Interviewer: The target is an anti-sigma factor antagonist from Micromonosporaceae: MTEQPATSLDRDDGTVTVRLHGEVDVLTVDEVRMALAEAIRSRPASVVVDLADLTFIDSTGLGAIVFGFQRAREADIAFALARPPAGIHRLLVLSGVLEVIKLSA

The starting nanobody, numbered sequentially along its chain, is: EVQLVESGGGLVQAGGSLRLSCAASGFEYDYYKKYWYRQAPGKQRVVVASIGRSGISHYSNSVKGRFTISRDNAKNTVYLQMNSLKPEDTAVYYCAREEFTDEGFTDHWGQGTQVTVSS

Designer: All structures and binding outcomes here are computed, not measured.

Interviewer: How does H58K, in the binder's CDR2, fare?

Designer: It comes out behind in the prediction. Neither design docks convincingly, so contacts can't say why. The start remains our template, the best design so far.

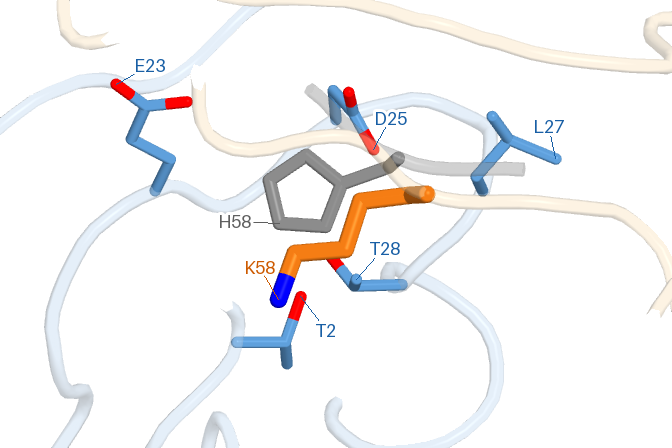
H58K is shown with the old side chain gray, the new one orange, and target residues including Glu23 and Asp25 blue. Throughout, dashed lines are the polar contacts of just the one model drawn; the text goes by what most predictions agree on, which may be fewer bonds.

Interviewer: What about K33V in CDR1 with E98K in CDR3?

Designer: That variant also falls behind. Its placement is uncertain, and neither mutation can be singled out.

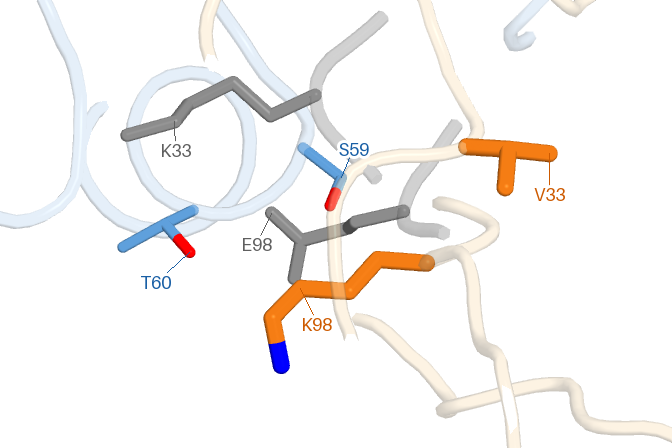
K33V and E98K are overlaid near target Ser59 and Thr60.

Interviewer: And S50F in CDR2 with F105Q in CDR3?

Designer: The prediction puts them behind, again without a reliable complex to interpret.

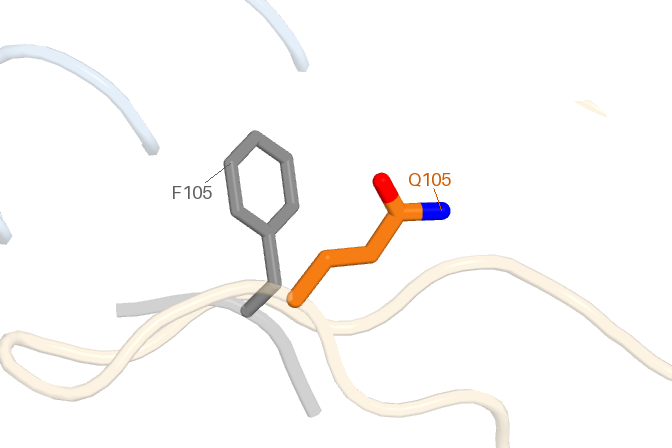
F105Q is overlaid, with no target residue nearby.

Interviewer: What happens with E28T in CDR1 and R53E in CDR2?

Designer: They come out ahead and enter the template. The binder now has a credible pose, though neither new residue steadily touches the target. Contacts don't explain the gain, and the credit can't be divided.

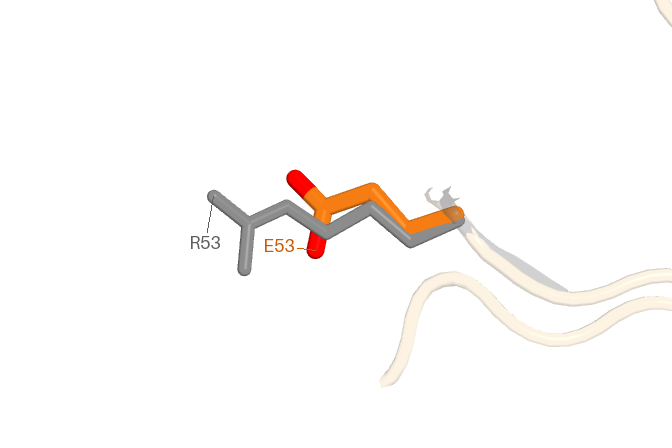
R53E appears with no target residue nearby.

Interviewer: What does K33R do?

Designer: It comes out far ahead and is carried forward. Like lysine, arginine forms salt bridges with target Glu23 and Asp25 and rests against Phe56. It also packs against Glu23, whose backbone gains a hydrogen bond from binder His58. The broader charged group may fit this acidic loop better in this template.

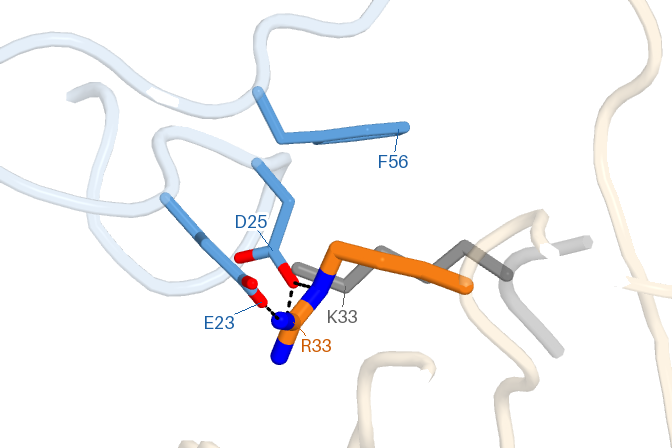
K33R is shown with target Glu23, Asp25 and Phe56.

Interviewer: How about Y35F in CDR1 with E98Y?

Designer: The pair lands far behind, with no dependable pose. In the template, Tyr35 lies against target Asp25 and Val26 and hydrogen-bonds to Asp58, while binder Glu98 bonds to target Ser59. Losing either the hydroxyl or the carboxylate could be costly.

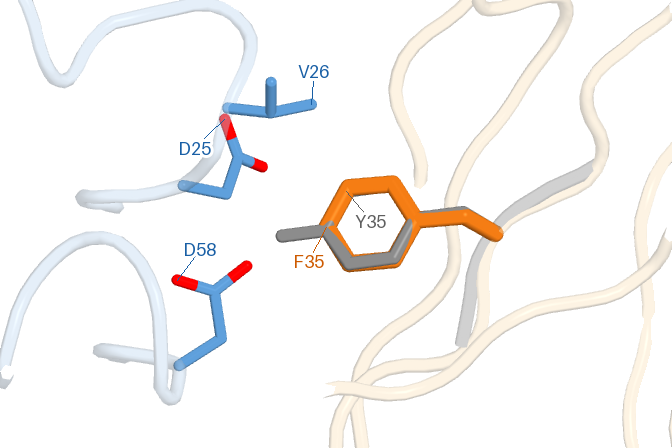
Y35F is overlaid near target Asp25, Val26 and Asp58.

Interviewer: And R33N with H58N?

Designer: Far behind, and the docking becomes uncertain. Neutral asparagine can't reproduce Arg33's salt bridges, and it lacks the ring that His58 sets against target Leu27 and Thr28. Either loss might matter.

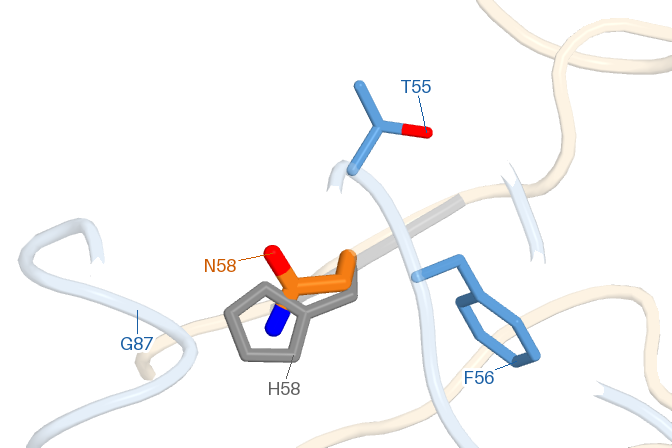
H58N is overlaid near target Thr55, Phe56 and Gly87.

Interviewer: What about G52D in CDR2 with F105S?

Designer: This variant trails far behind and can't be placed reliably. Binder Gly52 grazes target Glu23, so aspartate might be repelled. Serine also removes the Phe105 ring that covers target Asp58, Ser59 and Leu62. The effects aren't separable.

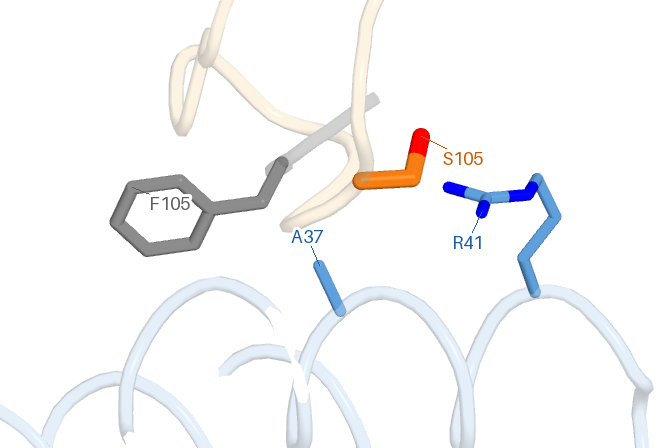
F105S is overlaid near target Ala37 and Arg41.

Interviewer: How does Y59F in CDR2 compare?

Designer: It comes out ahead in the prediction and joins the template. Both rings only brush target Leu27, so the contacts leave the benefit of dropping the hydroxyl unexplained.

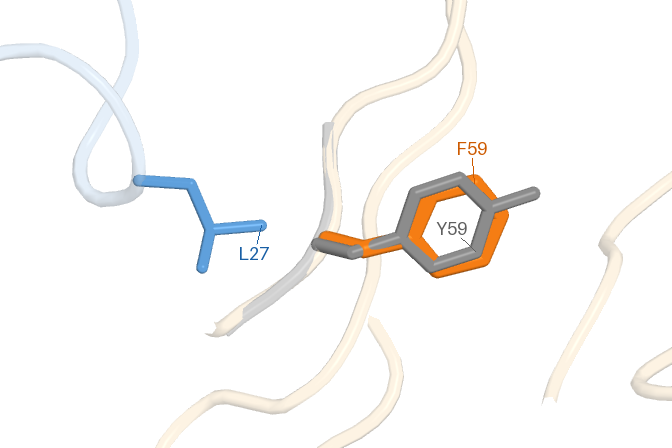
Y59F is shown with target Leu27.

Interviewer: What if R33K restores the lysine?

Designer: It falls far behind. The salt bridges survive, but its packing against target Glu23 goes, as does binder His58's bond to that residue's backbone. Charge alone apparently isn't enough here.

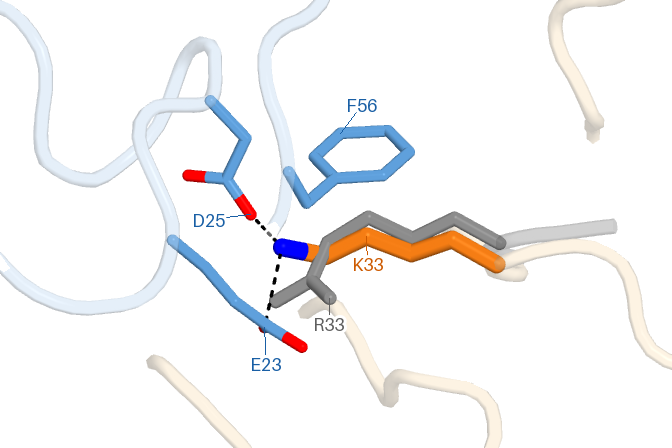
R33K is shown with target Glu23, Asp25 and Phe56.

Interviewer: And S54N in CDR2 with E98D?

Designer: Together they come out far behind, without a trustworthy pose. Binder Ser54 hardly meets target Glu23, whereas Glu98 packs and hydrogen-bonds against target Ser59. That makes E98D suspect, but the pair can't establish it.

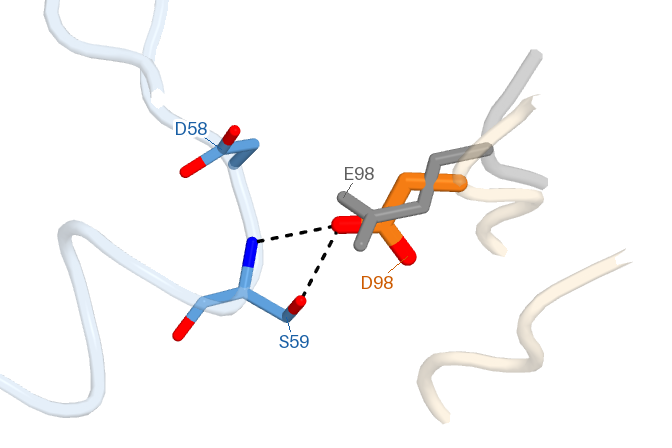
E98D is shown with target Asp58 and Ser59.

Interviewer: Then E98D alone?

Designer: It is far behind by itself. Aspartate keeps the hydrogen bonds to target Ser59 and stays near the like-charged Asp58, but no longer packs against Ser59. Glutamate's extra methylene probably allows a snugger fit.

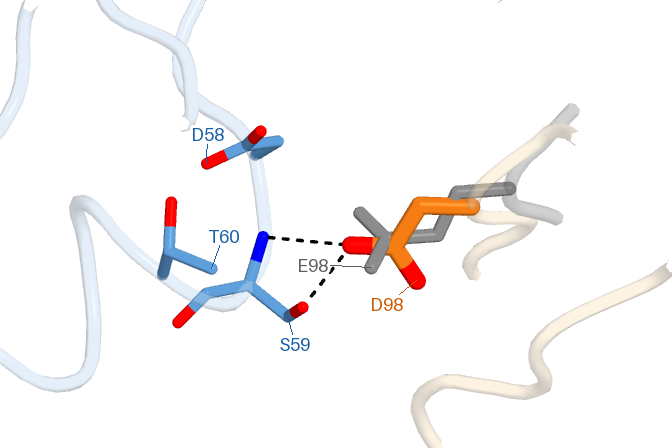
E98D appears with target Asp58, Ser59 and Thr60.

Interviewer: What does H58W do?

Designer: The prediction places it far behind, with the pose in doubt. In this template, His58 nestles against target Glu23, Leu27 and Thr28, hydrogen-bonding to Asp25 and the Glu23 backbone. Tryptophan may be too bulky for that niche.

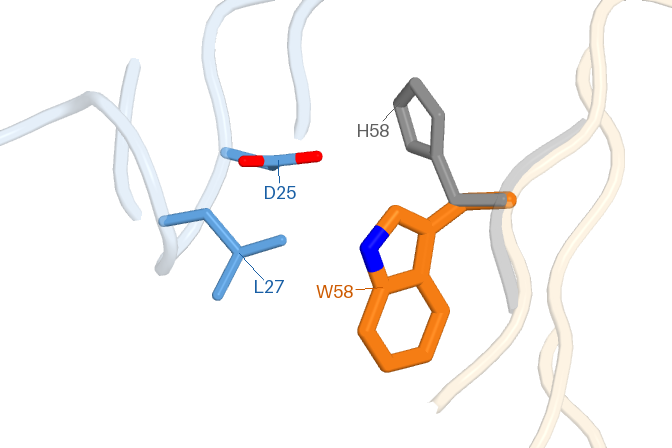
H58W is overlaid near target Asp25 and Leu27.

Interviewer: And H58L?

Designer: Far behind as well. Leucine still lies against target Leu27 and Thr28 but can't make histidine's hydrogen bonds, and binder Arg33 loses its packing against target Asp25. Hydrophobic contact alone seems insufficient.

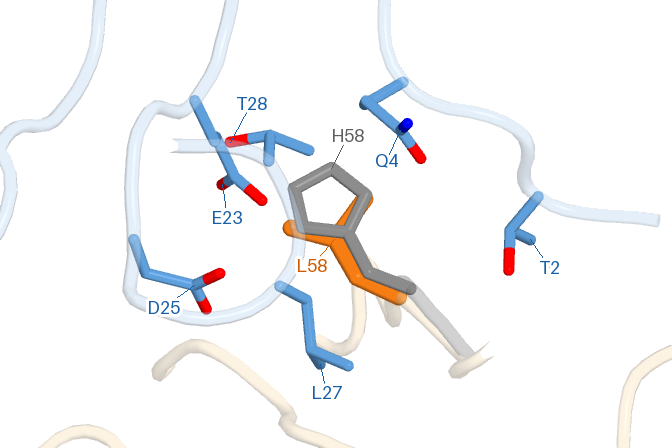
H58L appears with target residues including Asp25, Leu27 and Thr28.

Interviewer: How do S50H and S54H fare together?

Designer: They come out far behind, with no settled placement. The small hydroxyl of binder Ser50 bonds to target Asp25, and a ring might crowd that spot, though S54H could contribute too.

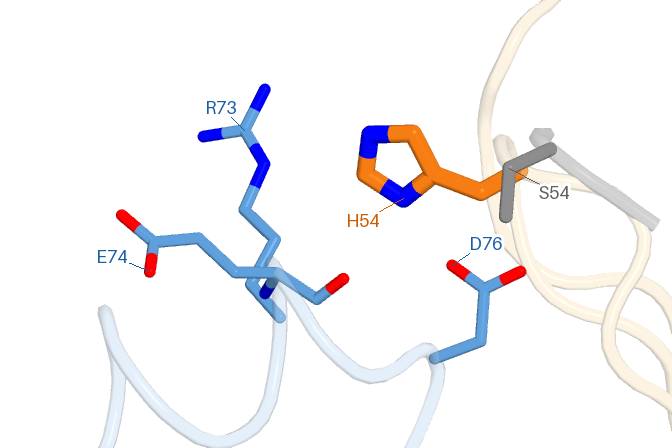
S54H is overlaid near target Arg73, Glu74 and Asp76.

Interviewer: What about I56K in CDR2?

Designer: It comes out behind. Isoleucine presses against target Glu23, whereas lysine only skims it, and binder His58 loses its bond to that backbone. Packing seems more useful here than an opposite charge.

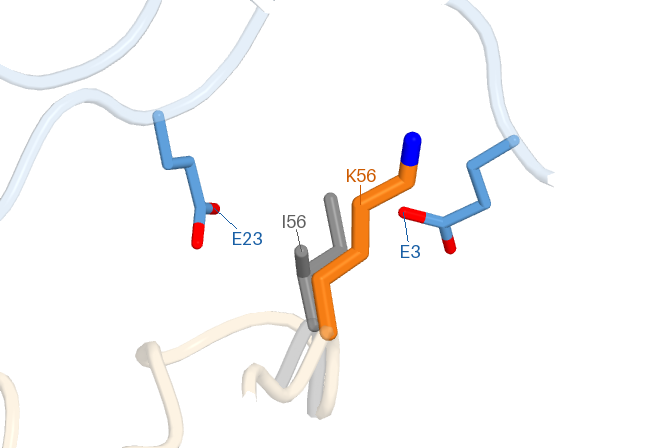
I56K is shown with target Glu3 and Glu23.

Interviewer: And G52Q?

Designer: That mutation ends up far behind. Like glycine, glutamine scarcely touches target Glu23, but its neighbours change. Binder Arg33 loses packing against target Glu23 and Asp25, and binder His58 bonds to Glu23's side chain instead of its backbone. Added bulk may disturb their arrangement.

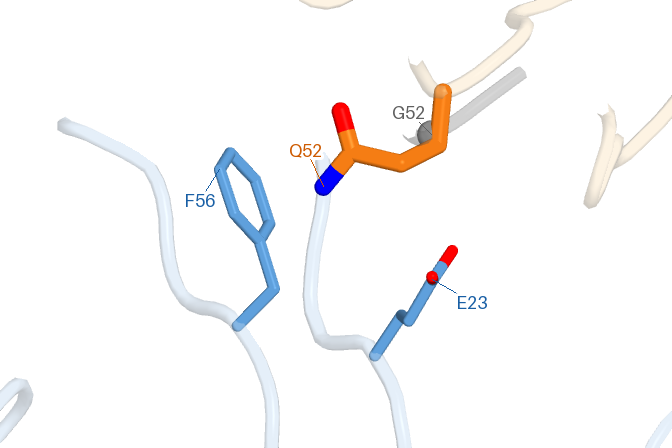
G52Q is shown with target Glu23 and Phe56.

Interviewer: How does H58K fare on the present template?

Designer: It comes out far behind. Lysine keeps the packing and the bond to target Glu23's backbone, forms a salt bridge with Asp25 and hydrogen-bonds to Thr28. These attractive contacts don't account for the result.

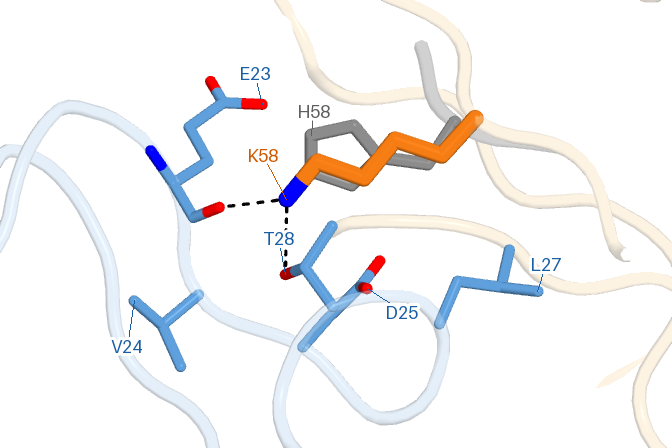
H58K appears with target residues including Glu23, Asp25 and Thr28.

Interviewer: What about R33K with K34T, both in CDR1?

Designer: This variant comes out ahead and becomes the template. Lys33 keeps arginine's salt bridges and packing partners. Binder Tyr31 gains packing against target Phe56 and Leu91 and a hydrogen bond to the Ile57 backbone, although binder His58 loses its backbone bond and Glu98 its packing against target Ser59.

Since R33K alone falls far behind on the same template, K34T makes the difference. Neither lysine nor threonine at 34 steadily touches the target, so the effect is probably indirect, perhaps through the shape of CDR1.

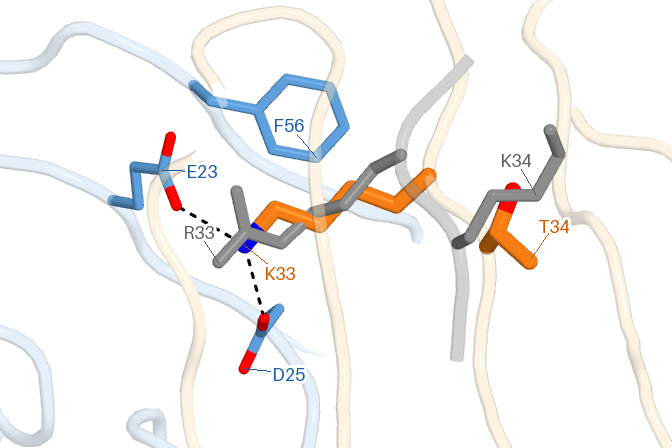
R33K and K34T are shown with target Glu23, Asp25 and Phe56.

Interviewer: Which design is best overall?

Designer: That last variant, which has a confident modelled interface and is far ahead of the start in the prediction. It carries E28T, K34T, R53E and Y59F, with position 33 back to lysine: EVQLVESGGGLVQAGGSLRLSCAASGFTYDYYKTYWYRQAPGKQRVVVASIGESGISHFSNSVKGRFTISRDNAKNTVYLQMNSLKPEDTAVYYCAREEFTDEGFTDHWGQGTQVTVSS

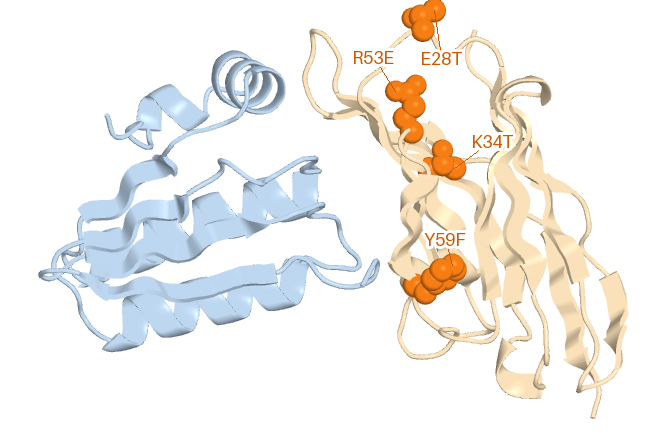
The final complex shows the target pale blue, the binder pale orange, and side chains differing from the start as orange spheres.

Interviewer: What does this target want from a binder?

Designer: The predictions favor a positive side chain at binder position 33, facing target Glu23 and Asp25: arginine alongside Lys34, or lysine alongside Thr34. Around that acidic loop, they favor the binder's small Gly52, hydrophobic Ile56 and especially His58, which outranks every replacement tried. Binder Ser50, Ser54 and Tyr35 supply hydrogen bonds, while framework Val47 meets target Val26 and Leu27.

In CDR3, they favor glutamate over aspartate at 98, bonding to target Ser59. The binder's aromatic Tyr31, Phe100 and Phe105 gather around target Leu91, though no variant isolates their contributions. Outside the main contacts, Phe59 and the Thr28 and Glu53 pair are worth keeping in the binder.

The predictions argue against adding bulk at 52, shortening 98, or putting lysine at 56 or 58 simply because the nearby target surface is acidic.